# Editing a minibinder against a viral histone-like protein

Target, a viral histone-like protein from bacteria: MRREPSDHGPRGTLEDEVAGISKSETLNRLSEKTGLAKKQVATVLEELAMLAYKEARNGFTFPGVGKLVVVDRKARMGRNPATGEAISIPAKRVLKFRIAKQAKDSVLAKRTK

Starting minibinder: PSEETIRRMRSILSQFQPSFIEMIRDLIREDAAIGGDDDGDVDADDLIEIHREYYPDVLEIVKANGVSPKDFLAFAIEEARQ

The predicted pose of the binder on its target:
């Protein structure tokens, strides 16, 4: 009688439940497409992320994918819509990622009639 | 959402003062001004945060009518865009 390793893969790695391709596979595919070593690709992606963080307040565009932005909600006098009572709402900064239209169109291509 | 749910949400919205939709339009305009061509990306979570902090009774009114606050606020955002 054999033990059944069939329930799960033989070895778990970090984040076994992550859907999609792994970071390592992403690096492999980019390395193959660009001719850069995996290490060089990894460095580029790390520096890209750091640049995006630094530039987000001005808006940082990942061409074809989206834009990392900081949205400044102004301070305002809001009103309770049920009672009409005024209240002061302070300014707040919110970090958002705006998905490019091209990405939405490409990924969400219509398949229904 | 079902037609009954839409009808219920529209009924709730009609009971609120016009300033409710105008505030949502202002938020959408502010988002659009920063980000180029996207028509602002205010979503229901933004509005839930504001209402939970400053107008918790609005969220309770929506719940009392059998509608989730998130669904109602998403509906209100779509109304504000028209």
């Amino acid at each position: 009688m054999r033990r059944e390793p069939s329930d799960h893969g033989p070895r778990g790695t970090l984040e076994d439940e992550v859907a999609g391709i792994s970071k390592s596979e992403t690096l492999n595919r980019l390395s193959e497409k660009t001719g850069l070593a995996k290490k060089q690709v990894a460095t580029v992606l790390e520096e890209l992320a750091m640049l995006a963080y630094k530039e987000a307040r001005n808006g940082f565009t990942f061409p074809g994918v989206g834009k990392l932005v900081v949205v400044d909600r102004k301070a305002r006098m809001g009103r309770n819509p049920a009672t009409g009572e005024a209240i002061s709402i302070p300014a707040k900064r919110v970090l958002k990622f705006r998905i490019a239209k091209q990405a939405k169109d490409s990924v969400l291509a219509k398949r229904t009639k | 959402p079902s037609e009954e749910t839409i009808r219920r949400m529209r009924s709730i919205l009609s009971q609120f003062q016009p300033s409710f939709i105008e505030m949502i339009r202002d938020l959408i305009r502010e988002d659009a001004a920063i980000g180029g061509d996207d028509d602002g990306d205010v979503d229901a979570d933004d509005l839930i945060e504001i209402h939970r902090e400053y107008y918790p009774d609005v969220l309770e009114i929506v719940k009392a009518n059998g509608v989730s606050p998130k669904d109602f606020l998403a509906f209100a955002i779509e109304e504000a865009r028209q």

Every structure and every change in binding described here was predicted by computation, and none was checked by experiment.

Mutant 1. The first edit was F16→L, in a binder loop whose contacts were unknown because the starting design could not be placed reliably on the target. Predicted affinity was essentially unchanged, and the edit was not kept. L16 lay against target P81, but exchanging one hydrophobic side chain for another apparently offered no advantage.

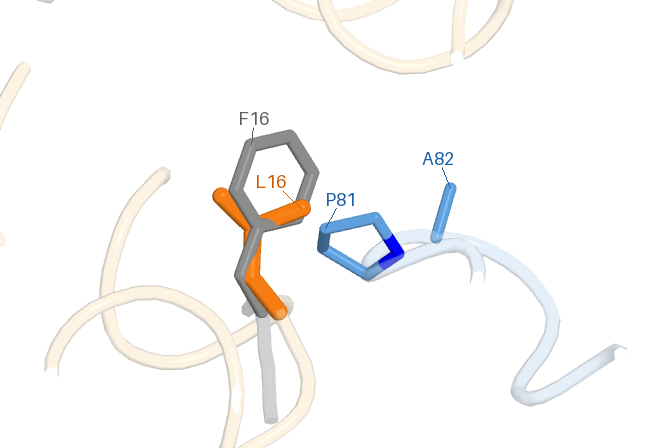
The F16→L edit near target P81 and A82, with the old side chain in gray, the new one in orange and target residues in blue. Each close-up shows one of several predicted models, with close polar atoms joined by dashes; the discussion ignores those that don't recur across predictions.

Mutant 2. Q17→A/D46→E changed a loop residue and a helix 3 residue of the starting design, neither with dependable contacts. The predicted effect was positive, making this the best design so far. A17 rested on target P81 and formed a hydrogen bond with it, backbone to backbone. E46 made salt bridges with target R73 and K96 and touched V94. Glutamate's extra methylene may help its charge reach those basic residues, although the two edits cannot be credited separately.

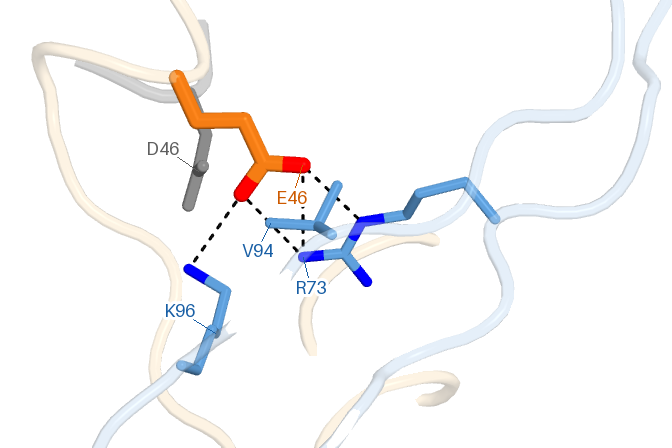
The D46→E edit with target R73, V94 and K96.

Mutant 3. F16→L was tried again in the new background, where the phenylalanine lay against target P81 and A82. Predicted affinity hardly moved, so F16 stayed. Leucine touched the same residues, while binder Y55 lost its hydrogen bond to the backbone of target R79. This small nonpolar patch seems to accept either an aromatic or an aliphatic partner.

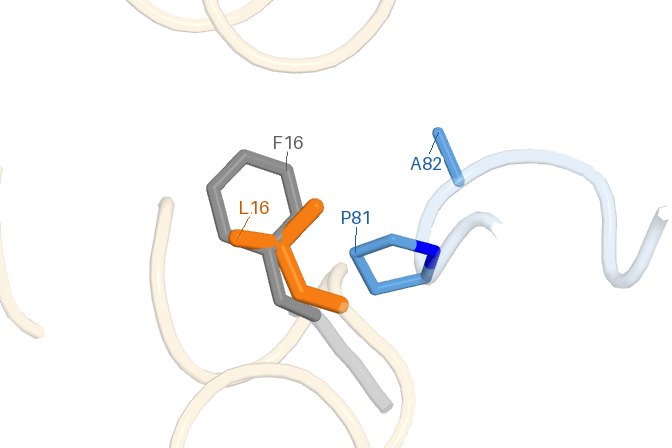
The F16→L edit beside target P81 and A82.

Mutant 4. E30→P replaced a helix 2 glutamate that touched target R73 and K74, formed salt bridges with R73 and R76, and hydrogen-bonded to the K74 backbone. The edit was computed to be strongly unfavorable and was discarded. The binder no longer had a reliable position on the target. Besides removing the charge, proline lacks the amide hydrogen that a helix uses, so it probably distorted helix 2.

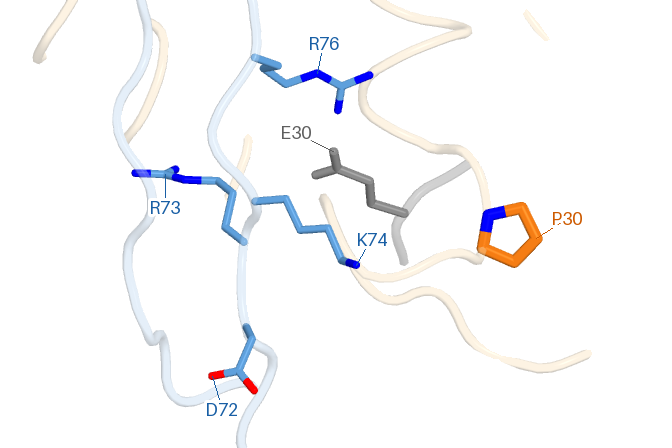
The E30→P edit with target D72, R73, K74 and R76.

Mutant 5. D26→I altered a helix 2 aspartate that only grazed target R76. Predicted affinity increased, and the edit was carried forward. I26 made no consistent contact with the target. Binder E30 also lost its salt bridge with target R76, and binder Y55 its hydrogen bond to the target R79 backbone, so the contacts do not explain the gain.

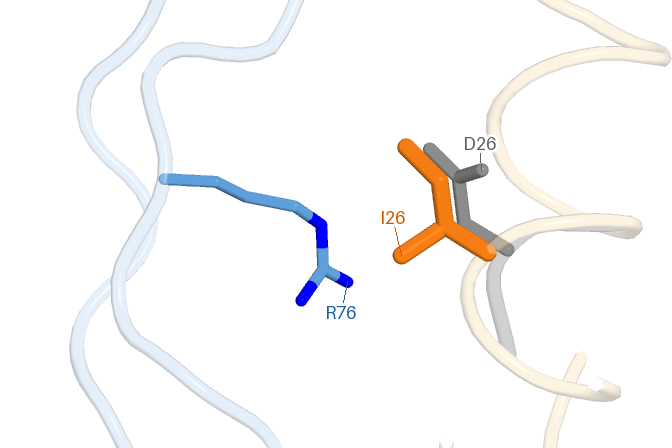
The D26→I edit near target R76.

Mutant 6. A17→Y/E46→Y put tyrosine at two sites. A17 had held target P81 through packing and a backbone hydrogen bond, while E46 had paired with target R73 and K96 and touched V94. The modelled interface deteriorated sharply, and neither edit was kept. No trustworthy arrangement of the complex emerged. Crowding at position 17, loss of charge at position 46, or both could be responsible.

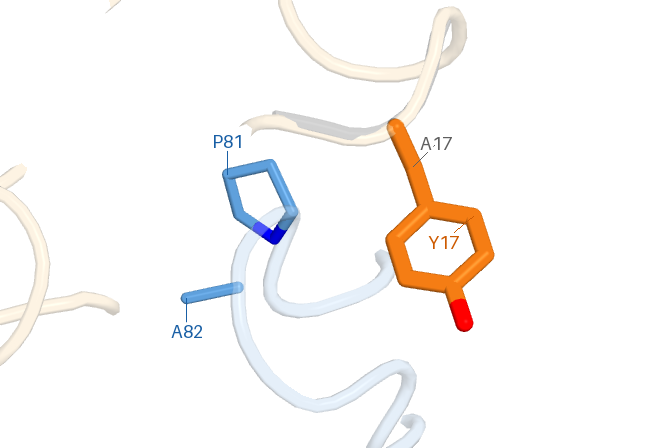
The A17→Y edit, overlaid on the earlier design's pose, with target P81 and A82.

Mutant 7. F16→Y/Y54→L changed the loop phenylalanine on target P81 and A82, along with a helix 3 tyrosine that covered target I87, I89 and P90. Predicted affinity was much lower, and the pair was dropped. The binder could not be placed with any certainty. A new hydroxyl may suit the first nonpolar patch poorly, or leucine may be too small to span the second.

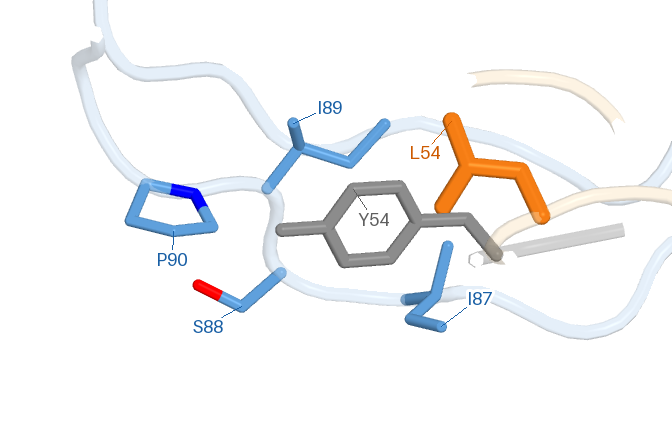
The Y54→L edit, overlaid on the earlier design's pose, with target I87, S88, I89 and P90.

Mutant 8. Y55→H/D57→S altered a loop tyrosine that touched target R79, N80, P81, I87 and I89, and a helix 4 aspartate hydrogen-bonded to target N80. The predicted effect was negative, so both edits were left behind. S57 preserved the hydrogen bond, but H55 lay only against target G78. The smaller, more polar ring probably could not replace tyrosine's broad packing, though it was not tested alone.

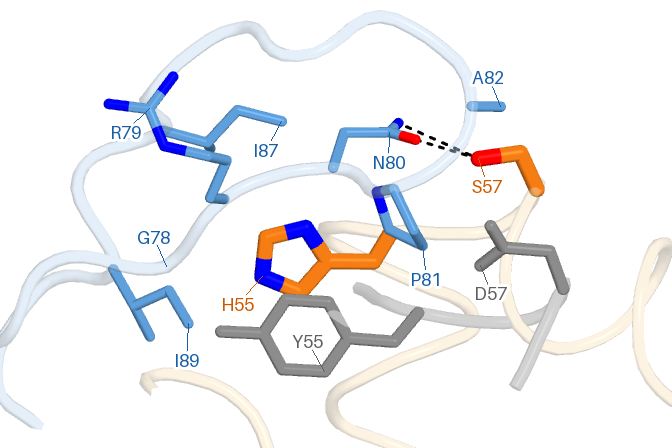
The Y55→H/D57→S edits with target G78, R79, N80, P81, A82, I87 and I89.

Mutant 9. A32→S/Y54→S replaced a helix 2 alanine that brushed target R98 and the tyrosine lying over target I87, I89 and P90. Predicted affinity decreased, and the mutant was set aside. S32 had no lasting contact, and S54 scarcely reached the two isoleucines. Binder E30 regained its salt bridge with target R76 and binder D31 gained packing against target K96, but the missing ring plausibly outweighed both.

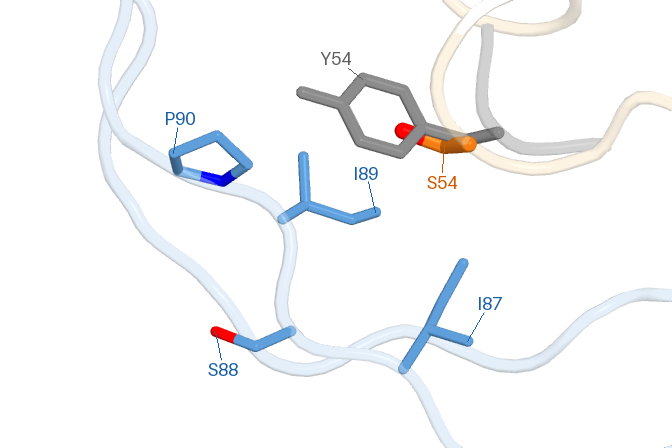
The Y54→S edit with target I87, S88, I89 and P90.

Mutant 10. G40→P changed a loop glycine that had no regular contact with the target. The computed effect was neutral, and glycine was retained. P40 only skimmed target R98, suggesting that this position tolerates a rigid residue but adds little to the interface.

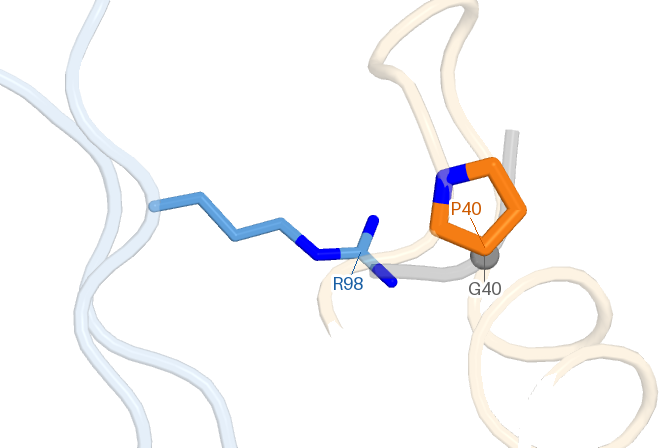
The G40→P edit near target R98.

Mutant 11. I34→A/D57→N shortened a helix 2 residue resting on target V69 and V71, and neutralized the aspartate hydrogen-bonded to target N80. The modelled interface improved, and this became the best design so far. A34 still touched both valines, its backbone now hydrogen-bonded to target R98, and N57 kept the bond to target N80. Binder E30 also recovered its salt bridge with target R76. A smaller residue may let the helix sit closer to the target strands, although the contribution of each edit is unknown.

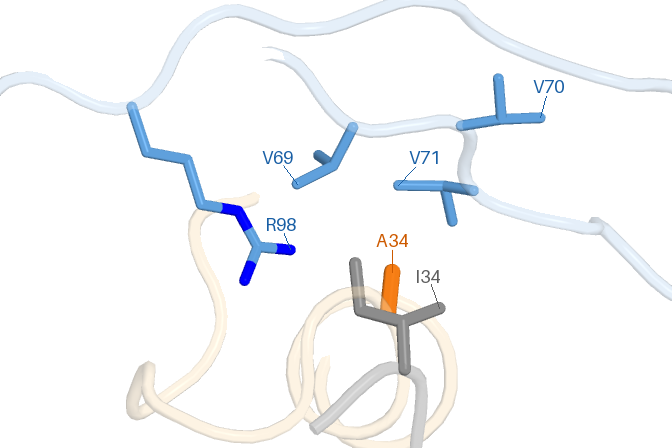
The I34→A edit with target V69, V70, V71 and R98.

Mutant 12. L27→Y enlarged a helix 2 leucine that lay against target R73 and hydrogen-bonded to it through the binder backbone. Predicted affinity stayed about level, and the edit was not adopted. Y27 kept both interactions, perhaps because neither specifically requires leucine. Salt bridges from binder E30 to target R76 and from binder D31 to target R98 disappeared with no evident net cost.

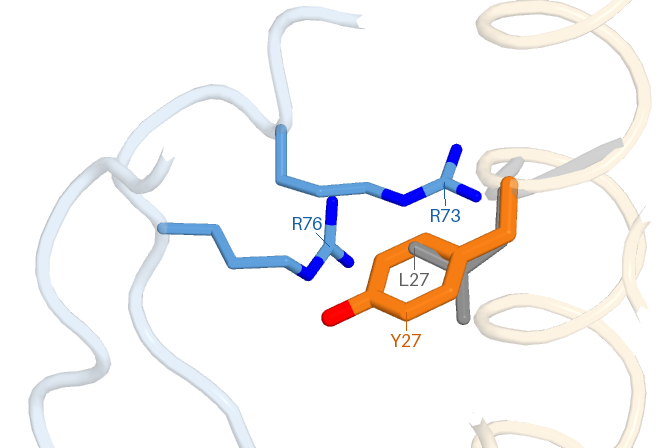
The L27→Y edit with target R73 and R76.

Mutant 13. Y54→Q/N57→Y replaced the ring on target I87, I89 and P90 and the asparagine hydrogen-bonded to target N80. The predicted effect was strongly negative, and both edits were rejected. Q54 made only glancing contact with the isoleucines, while Y57 leaned on target N80 and P81 without the hydrogen bond. Binder F16 lost its packing against target A82, as did binder A17 against target P81. The pair may have uncovered one patch while crowding its neighbor.

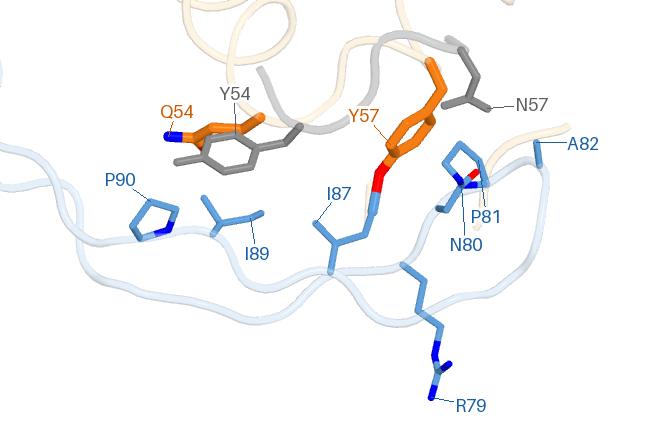
The Y54→Q/N57→Y edits with target R79, N80, P81, A82, I87, I89 and P90.

Mutant 14. F16→E/Y54→F put a charge where phenylalanine met target P81 and A82, and removed the hydroxyl from the ring on target I87, I89 and P90. Predicted affinity decreased greatly, so neither edit was retained. F54 kept the tyrosine's packing, whereas E16 hardly reached target P81. Binder A17 lost its backbone bond to that proline, binder F20 its packing there, and binder Y55 its packing against target N80. This pattern suggests that a charge beside the nonpolar patch was the problem, without clearing Y54→F.

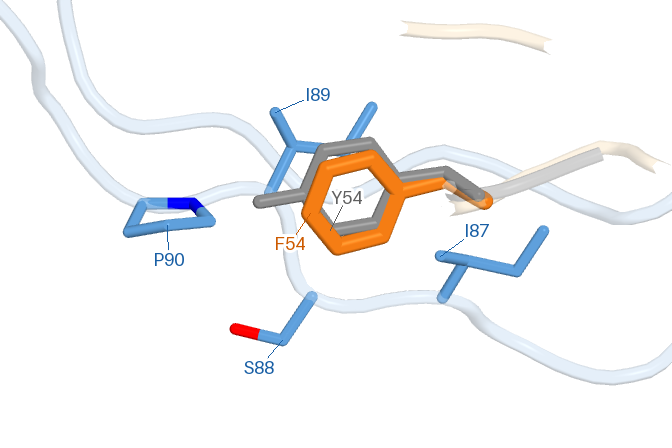
The Y54→F edit with target I87, S88, I89 and P90.

Mutant 15. E46→L exchanged the helix 3 glutamate bridging target R73 and K96 for a hydrophobic residue. The edit was computed to be highly unfavorable and was not kept. No dependable bound position remained. Because this was a single edit, it is good evidence that these two positive side chains favor an acidic partner at binder position 46.

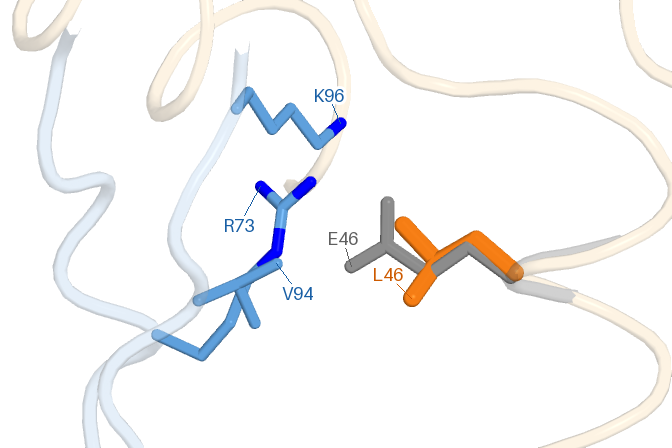
The E46→L edit, overlaid on the earlier design's pose, with target R73, V94 and K96.

Mutant 16. M23→E changed a helix 2 methionine that had no persistent target contact. Predicted affinity was higher, and the edit joined the best design so far. E23 lay against target R76 and G78, formed a salt bridge with R76 and hydrogen-bonded to the R79 backbone. Binder E30 gave up its own bridge to that same R76, and binder Y55 traded packing against target I89 for G78. The gain probably came from giving an unused position both a charged partner and a hydrogen bond.

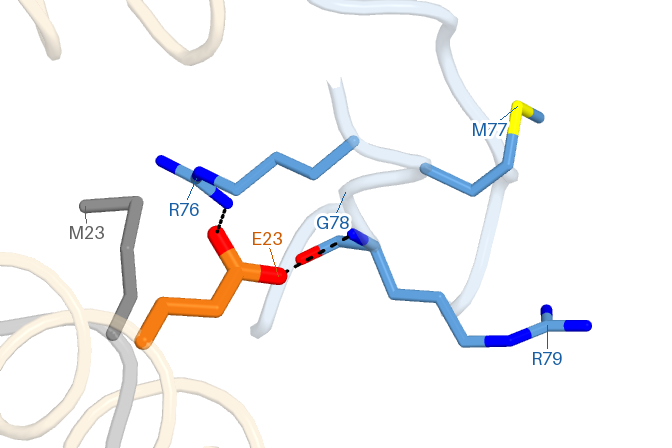
The M23→E edit with target R76, M77, G78 and R79.

Mutant 17. F16→H/E30→M replaced the ring on target P81 and A82, and the glutamate that touched target R73, paired with its charge and hydrogen-bonded to the K74 backbone. The modelled interface deteriorated severely, and the pair was discarded. H16 only brushed its patch, while M30 lay along target R73, K74 and R76 without polar bonds. The backbone bond to target P81 passed from binder A17 to S19, and binder P18 met target A82, suggesting that the loop had slipped. Binder E23 also lost packing against target R76, and binder L27 its bond to target R73. Either edit could have driven the decline.

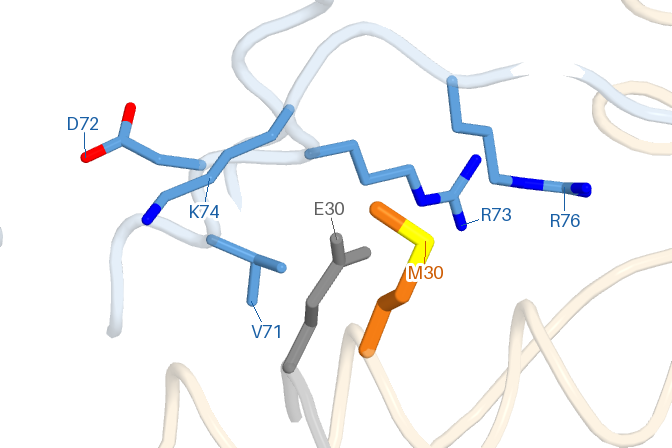
The E30→M edit with target V71, D72, R73, K74 and R76.

Mutant 18. I6→L/D38→P altered a helix 1 residue and a loop residue, neither in regular contact with the target. The pair was computed to be favorable and was carried forward. The new residues did not engage the target either. Elsewhere, the backbone of binder G35 gained a hydrogen bond to target R98, and binder A34 and I50 gained packing against target V69 and R73, respectively. Target R73 lost its hydrogen bond with binder L27 and its salt bridges with binder E30 and D31. Proline may have stiffened the loop, or leucine adjusted the core, but the contacts give no clear explanation.

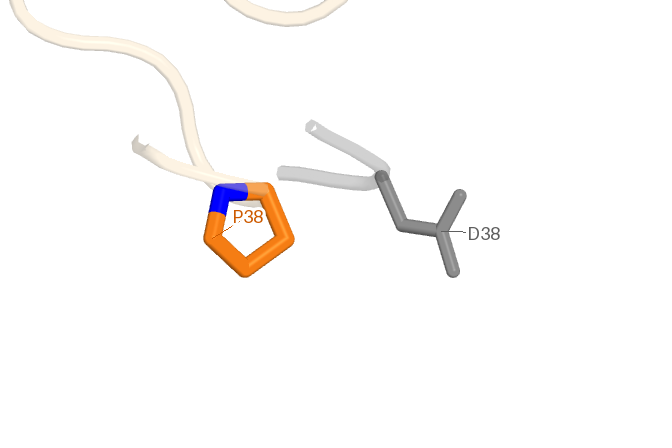
The D38→P edit, with no target residue close enough to be drawn.

Mutant 19. H51→W enlarged a helix 3 histidine that made no consistent target contact. Predicted affinity was far lower, and histidine stayed. W51 likewise had no stable partner on the target. Binder L27 and E30 regained their polar bonds to target R73 and binder Y55 touched target G78, but binder A34 and I50 lost their packing against target V69 and R73. The bulky ring may have disturbed the arrangement of the binder's helices, since these mixed changes hardly account for so large a loss.

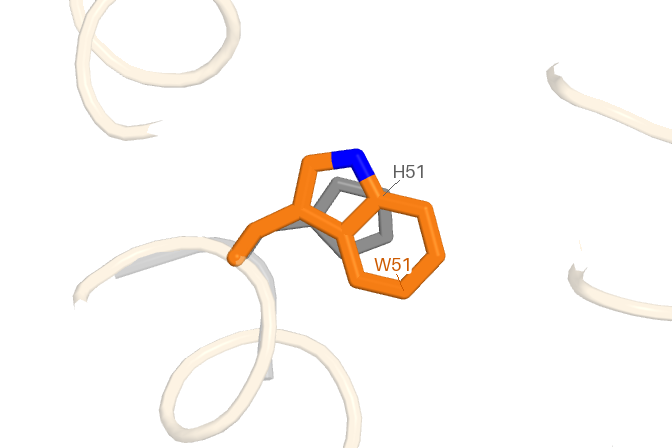
The H51→W edit, with no target residue near enough to be shown.

The best design overall was mutant 18, which carried I6→L/Q17→A/M23→E/D26→I/I34→A/D38→P/D46→E/D57→N. Its predicted affinity was far higher than that of the starting design, and its interface was modelled with confidence.

Final sequence: PSEETLRRMRSILSQFAPSFIEEIRILIREDAAAGGDPDGDVDADELIEIHREYYPNVLEIVKANGVSPKDFLAFAIEEARQ

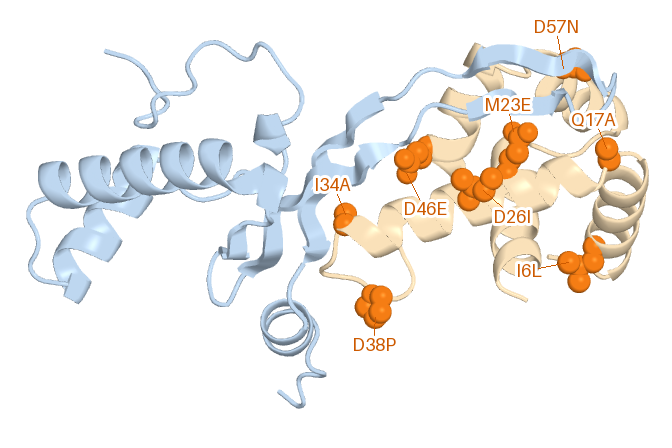
The whole final complex, with the target in pale blue, the binder in pale orange and the side chains that differ from the start as orange spheres.

Against this target, the predictions favored acidic side chains facing its basic strands. Binder E46 paired with target R73 and K96, binder E23 with target R76, and binder D31 with target K96 and R98. Single edits supported glutamate at positions 23 and 46. Binder E30 also hydrogen-bonded to the target K74 backbone, although its salt bridges came and went as the design improved.

The predictions also favored hydrophobic cover for the target's nonpolar patches. On the binder, that meant phenylalanine or leucine at 16 against target P81 and A82, alanine at 17 with its backbone bonded to that proline, and alanine at 34 against target V69 and V71. Binder tyrosines 54 and 55 covered target I87, I89, P90 and the stretch from R79 to P81, while a small polar residue at binder position 57 hydrogen-bonded to target N80. Most of these preferences came from paired edits and are therefore less certain.

The binder changes that the predictions disfavored were removing the charge at 46, putting proline into helix 2 at 30 and placing tryptophan at 51. In paired edits, they also disfavored polar residues at 16, smaller residues at 54 or 55, methionine at 30, and tyrosine at 17 or 57.